Designing a Minibinder Against a Halobacterial DUF7344 Domain

An exposed phenylalanine near the N terminus marked the binding site on a DUF7344 domain-containing protein from Halobacteria. Around it lay a largely helical, nonpolar surface with charged edges. A 74-residue minibinder faced this site with two helices. All structures were computer predictions, and effects on binding were estimated from those models rather than measured.

Target sequence: MADDRFYRALASSHRRRLLYYLLDHEETTVEELASVLSGWEATTAGTMYETEDRSALRLRLLHSHLPQLAETGLITYDSNAGTVRLEPLHPRVTHVIQQSVEAERPEGLG

Starting binder, the first lead: DSKDDEDEEIKKRIKRLDKVLEKIEEEIEELKKDDSDDDSDDDDSEVLLRVLLALLKVFKRPRKRLKREAERRQ

Structure prediction before any mutation:
Amino acid sequence: MADDRFYRALASSHRRRLLYYLLDHEETTVEELASVLSGWEATTAGTMYETEDRSALRLRLLHSHLPQLAETGLITYDSNAGTVRLEPLHPRVTHVIQQSVEAERPEGLG
Amino acid sequence: DSKDDEDEEIKKRIKRLDKVLEKIEEEIEELKKDDSDDDSDDDDSEVLLRVLLALLKVFKRPRKRLKREAERRQ
């Protein structure tokens, strides 16, 4: 049961990218996260998916990404303030998240 | 050739995934040492283990697929 929540939350590259951003910006807004994901999709758009526009990403954040991350206790979302915070994480967890997201990015080489 | 570039990209992705998997497994092994030590533990250790196991599962399958693809292209 609990394992399913963590696996589901972490199985999305978008949600891993959100956590990666929050490691450096412990608190941010839903609007900024939508911009971050839009930019990240643009850098990986050489795959097979079109990038979503920012308003569609905002809706997916509100209805899918943030709820799933919050179920694990990894983040807190305050809907009144529109803010998202990273909960304190063990340093070993942050290292693994950082390395996993960096491994997904193509190097700057063509 | 763009095909040679694709083969190199596959190899680079496999290397990056191997590094991530090694780090995840290393952290899991460190938790085993701490657990046998004793516990002061608590929620932090449980969350850490669950995250590590989830990430291990997330990355093992694509690494295996890329490895098979690289072997087929040889």
């Amino acid at each position: 049961m609990a394992d399913d929540r963590f696996y589901r939350a972490l199985a999305s590259s978008h949600r891993r990218r959100l956590l990666y951003y929050l490691l450096d910006h412990e608190e941010t807004t839903v609007e900024e996260l939508a911009s971050v994901l839009s930019g990240w999709e643009a850098t990986t758009a050489g795959t097979m998916y079109e990038t979503e526009d920012r308003s569609a990403l905002r809706l997916r954040l509100l209805h899918s990404h943030l709820p799933q991350l919050a179920e694990t206790g990894l983040i807190t979302y305050d809907s009144n303030a529109g803010t998202v915070r990273l909960e304190p994480l063990h340093p070993r967890v942050t290292h693994v998240i950082q390395q996993s997201v960096e491994a997904e990015r193509p190097e700057g080489l063509g | 050739d763009s095909k040679d570039d694709e083969d190199e990209e596959i190899k680079k992705r496999i290397k990056r995934l191997d590094k991530v998997l090694e780090k995840i497994e290393e952290e899991i092994e460190e938790l085993k040492k701490d657990d046998s030590d004793d516990d002061s533990d608590d929620d932090d250790s449980e969350v850490l283990l669950r995250v590590l196991l989830a990430l291990l599962k997330v990355f093992k399958r694509p690494r295996k697929r890329l490895k098979r693809e690289a072997e087929r292209r040889q």

1. The triple mutant Glu27Arg, Val51Leu, Lys57Arg underperformed the starting binder in silico and could not be placed reliably on the target. Glu27 had formed a salt bridge with target Arg92, Val51 had nestled against target Phe6, Leu10 and Val93, and Lys57 had lain along target Tyr7. Charge repulsion at 27 or crowding at 51 could have been responsible, but the mutations were not separated.

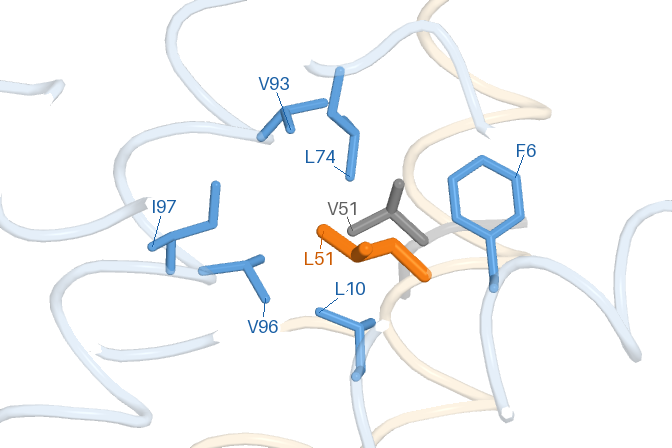
Val51Leu near target Phe6, Leu10 and Val93, with the old side chain gray, the new one orange and target residues blue. The close-ups each come from a single predicted structure, whose polar contacts are dashed; the text counts only contacts that most of the models share.

2. Lys12Glu left computed binding essentially unchanged. This first-helix lysine had only grazed target Glu107 and Leu109, and glutamate made no lasting contact. The position was probably too peripheral for its charge to matter.

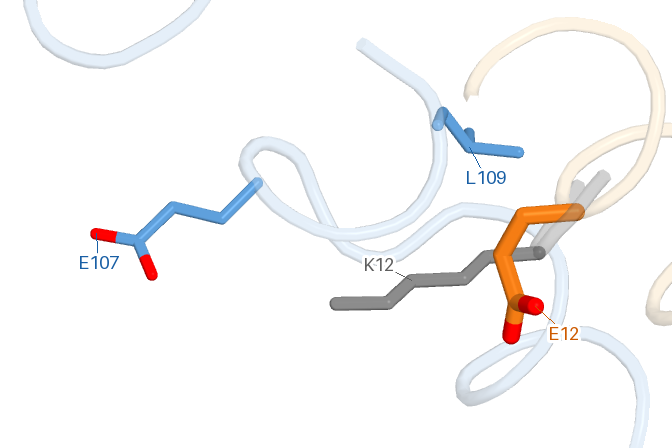
Lys12Glu with target Glu107 and Leu109.

3. Val51Ile was predicted to be tolerated, without benefit. Isoleucine, branched like valine but one carbon larger, kept the second helix's contacts with target Phe6 and Val93 while losing Leu10. Binder Val58 picked up Leu10, perhaps compensating.

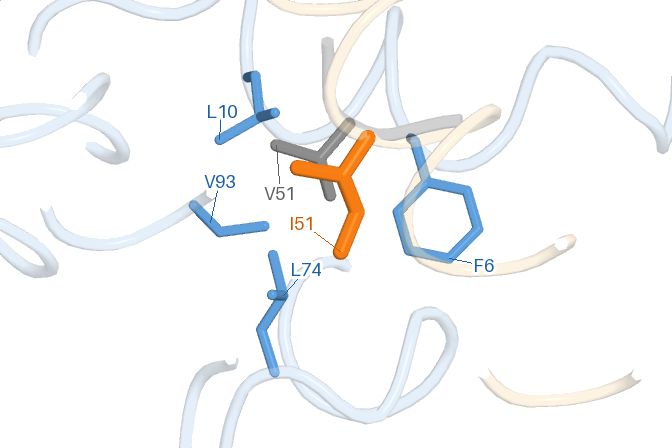
Val51Ile among target Phe6, Leu10, Leu74 and Val93.

4. Leu48Gln was predicted to strengthen binding, and the mutant became the current lead. Leucine had touched target His90, Arg92 and Val93; glutamine retained His90 and Val93. Nearby, binder Val51 gained target Leu74 and binder Leu52 gained Val93, although binder Leu55 lost target Val96. An amide may have suited this partly polar rim better, letting the second helix settle differently.

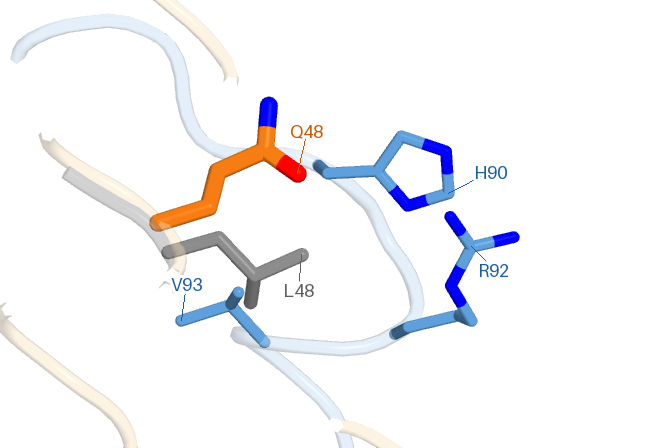
Leu48Gln beside target His90, Arg92 and Val93.

5. With Val20Tyr, Asp34Tyr and Ala54Ile together, computed binding fell sharply. The binder moved to another site: position 20 exchanged target Ser100 for Thr44 and Leu109, position 54 exchanged target Phe6 for Val36, and position 34 lost its salt bridge with target Arg92. The added bulk may have been incompatible with the original fit, though no single mutation could be blamed.

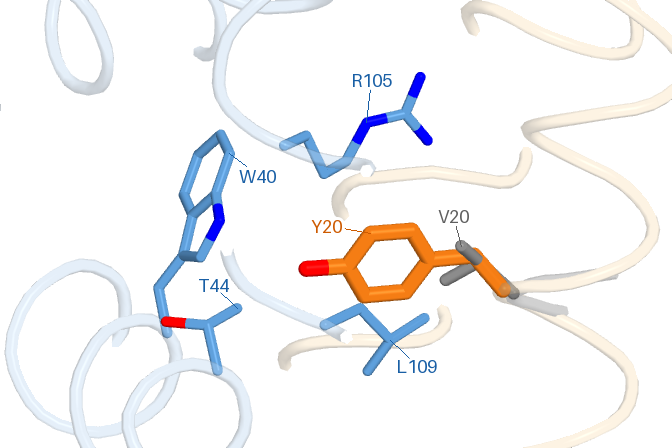
Val20Tyr near target Trp40, Thr44, Arg105 and Leu109, with the earlier binder superimposed on the mutant.

6. Arg61Lys made no appreciable difference in silico. Neither side chain, late in the second helix, engaged the target consistently, and the positive charge was conserved.

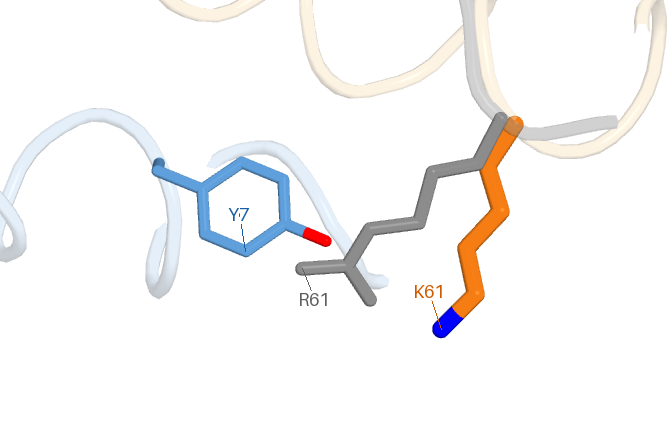
Arg61Lys with target Tyr7.

7. The combination Ile24Val, Gln48Ile and Val58Ala was predicted to be severely damaging, and no dependable arrangement of the complex emerged. Ile24 had covered target Val96, Gln48 had met target His90 and Val93, and Val58 had rested against target Tyr7, Leu10 and Ala11. Two nonpolar contacts were trimmed just as the rim amide was removed, so their separate costs remained unknown.

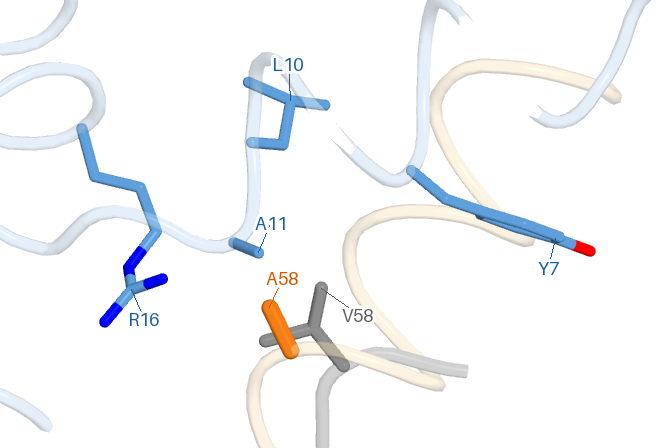
Val58Ala near target Tyr7, Leu10, Ala11 and Arg16.

8. Val58Gly alone was predicted to weaken binding. Where valine had filled the space beside target Tyr7, Leu10 and Ala11, glycine merely brushed Leu10, Ala11 and target Arg16. Lost nonpolar burial was the likely cause, perhaps compounded by glycine's tendency to loosen helices.

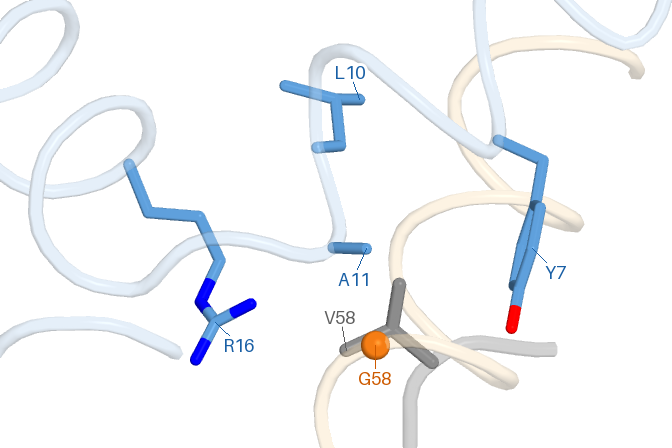
Val58Gly with target Tyr7, Leu10, Ala11 and Arg16.

9. Leu31Thr performed about as well as the current lead in silico. The leucine, in the first helix, had no persistent target partner, and threonine only skimmed target Arg92, so little was given up or gained.

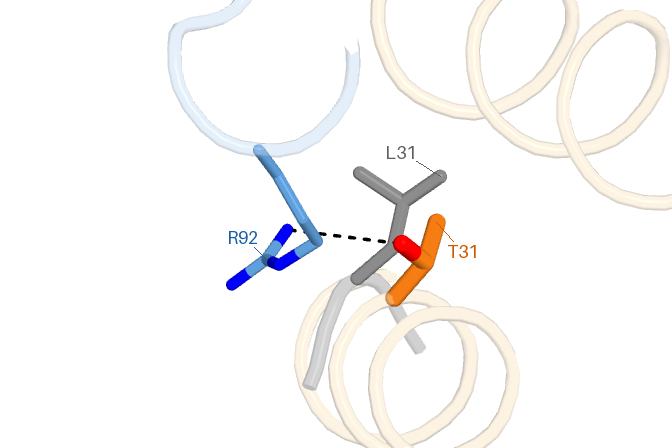
Leu31Thr beside target Arg92.

10. Ala54Leu sent computed binding far down. Alanine had sat directly against target Phe6, whereas the leucine mutant had no trustworthy bound position. The helix probably approached the ring too closely to admit more than a small side chain, which would also fit the result of mutant 5, with isoleucine here.

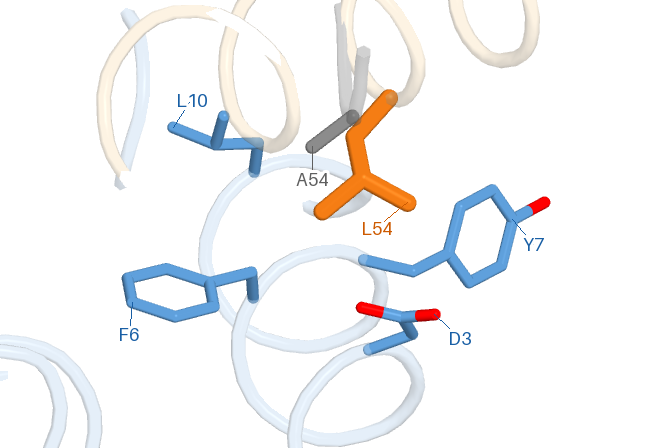
Ala54Leu facing target Asp3, Phe6, Tyr7 and Leu10.

11. Val20Leu was predicted to be advantageous and joined Gln48 in the current lead. Valine had contacted target Ser100, while the longer leucine spanned both Gln99 and Ser100. Binder Glu30 also gained a salt bridge with target Arg92, binder Leu31 met target His90, and binder Gln48 reached target Leu89. Leucine's reach and helical preference may have seated the first helix better, without the bulk of the tyrosine in mutant 5.

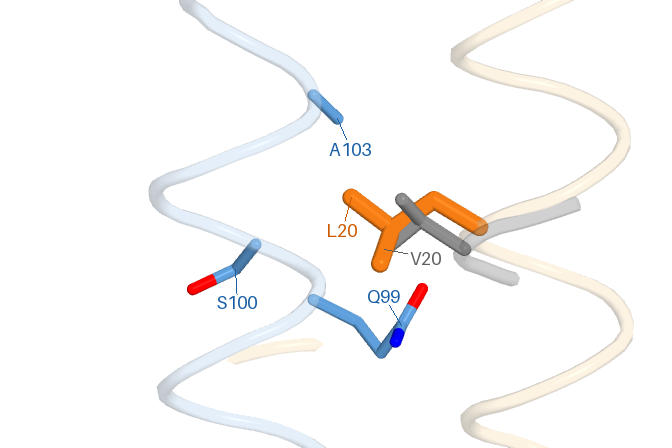
Val20Leu against target Gln99, Ser100 and Ala103.

12. Together, Glu27Gln, Glu30Lys and Arg61Lys were predicted to be neutral. Both glutamates had formed salt bridges with target Arg92. Gln27 substituted a hydrogen bond and stayed against Arg92 and target Val96, while Lys30 put a like charge beside the arginine. Position 61 only glanced off target Tyr7 before and after. These salt bridges thus appeared dispensable, at least in this combination.

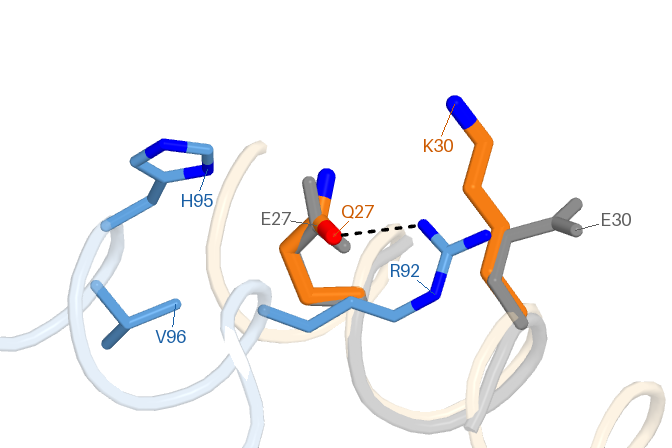
Glu27Gln and Glu30Lys near target Arg92, His95 and Val96.

13. The mutant carrying Lys23Val, Glu30Gly and Arg50Lys outperformed the current lead in silico, and all three mutations were carried forward. Lys23 had lightly touched target His95, and valine added faint contacts with Val96 and Gln99. Gly30 gave up the salt bridge with target Arg92, while Lys50 preserved arginine's salt bridge with target Asp3 and its contact with Phe6. Binder Glu27 gained a hydrogen bond to His95, and binder Leu55 regained Val96. Shorter side chains may have let the helices nestle closer, but no mutation could be credited individually.

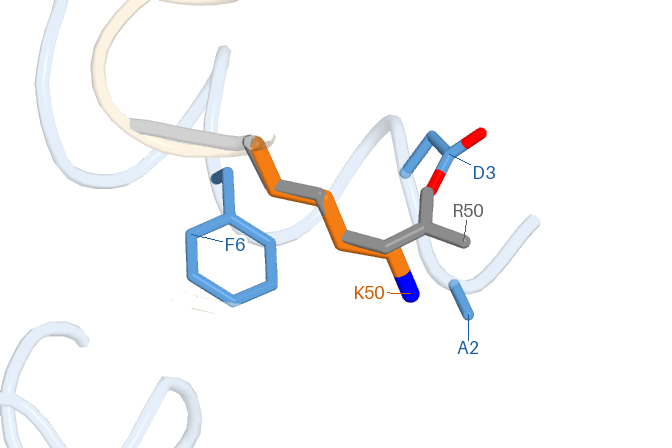
Arg50Lys with target Ala2, Asp3 and Phe6.

14. Computed binding went down with Glu27Pro. Proline still touched target Arg92 but lost the salt bridge, the hydrogen bond to target His95 and the contact with Val96. Binder Asp34 also lost its bridge to Arg92, binder Leu31 left target His90, and binder Gln48 lost a hydrogen bond to the backbone of target Pro88. Since glutamine had been accepted here in mutant 12, helix distortion and lost contacts were likelier causes than charge alone.

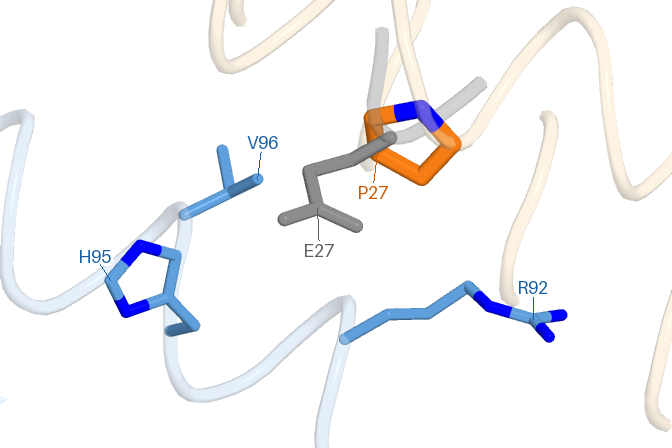
Glu27Pro beside target Arg92, His95 and Val96.

15. Leu55Phe was predicted to be tolerated but offered no advantage. The ring kept leucine's contacts with target Leu10 and Val96 and added target Arg16, Ile97 and Ser100. However, binder Val51 lost Leu10 and Val93, and binder Gln48 lost its hydrogen bond to Pro88. The gains were apparently offset by displacement of neighboring residues.

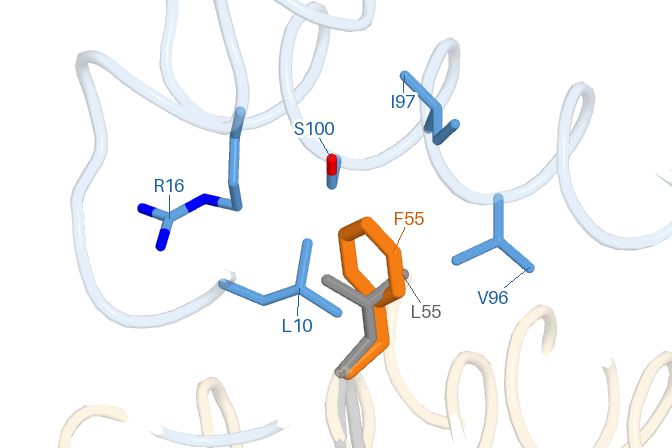
Leu55Phe among target Leu10, Arg16, Val96, Ile97 and Ser100.

16. Phe59Leu underperformed in silico. The second-helix phenylalanine had lain against target Arg16, Ser100 and Glu104, all of which leucine scarcely reached. A broad, flat ring probably suited the gap between these long and short polar side chains better.

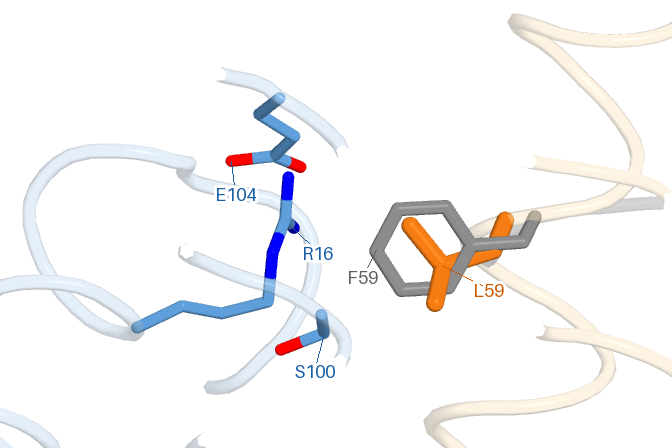
Phe59Leu with target Arg16, Ser100 and Glu104.

Mutant 13 was the best design overall, combining Val20Leu, Lys23Val, Glu30Gly, Leu48Gln and Arg50Lys. It far outperformed the starting binder in silico, and its interface was modelled with confidence.

Final binder: DSKDDEDEEIKKRIKRLDKLLEVIEEEIEGLKKDDSDDDSDDDDSEVQLKVLLALLKVFKRPRKRLKREAERRQ

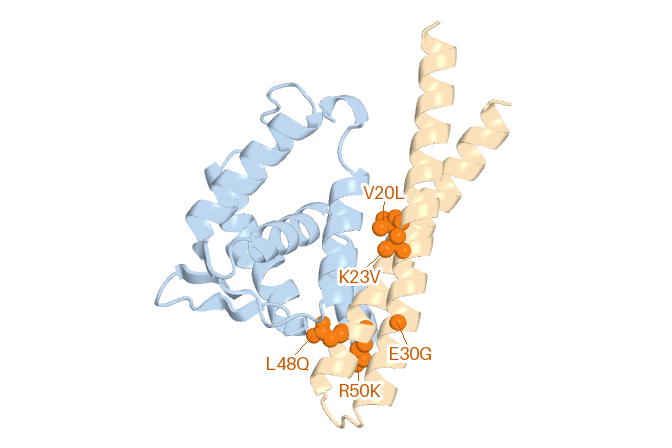
The final complex, with the target pale blue, the binder pale orange and side chains differing from the start as orange spheres.

The predictions favored a closely fitted nonpolar center on the binder's second helix: valine or isoleucine at 51 against target Phe6 and Val93, a small alanine at 54 against Phe6, leucine or phenylalanine at 55 over Leu10 and Val96, valine at 58 beside Tyr7, and an aromatic ring at 59 against Arg16. On the first helix, they favored leucine at 20 across target Gln99 and Ser100, with Ile24 retained over Val96.

At the rim, the models preferred glutamine at binder position 48, which in the final complex hydrogen-bonded to the target backbone near Pro88 and His90. They accepted glutamate or glutamine at 27 beside target Arg92, and a basic residue at 50 beside target Asp3. The changes to avoid, according to the predictions, were added bulk at 54, smaller side chains at 58 or 59, and proline at 27.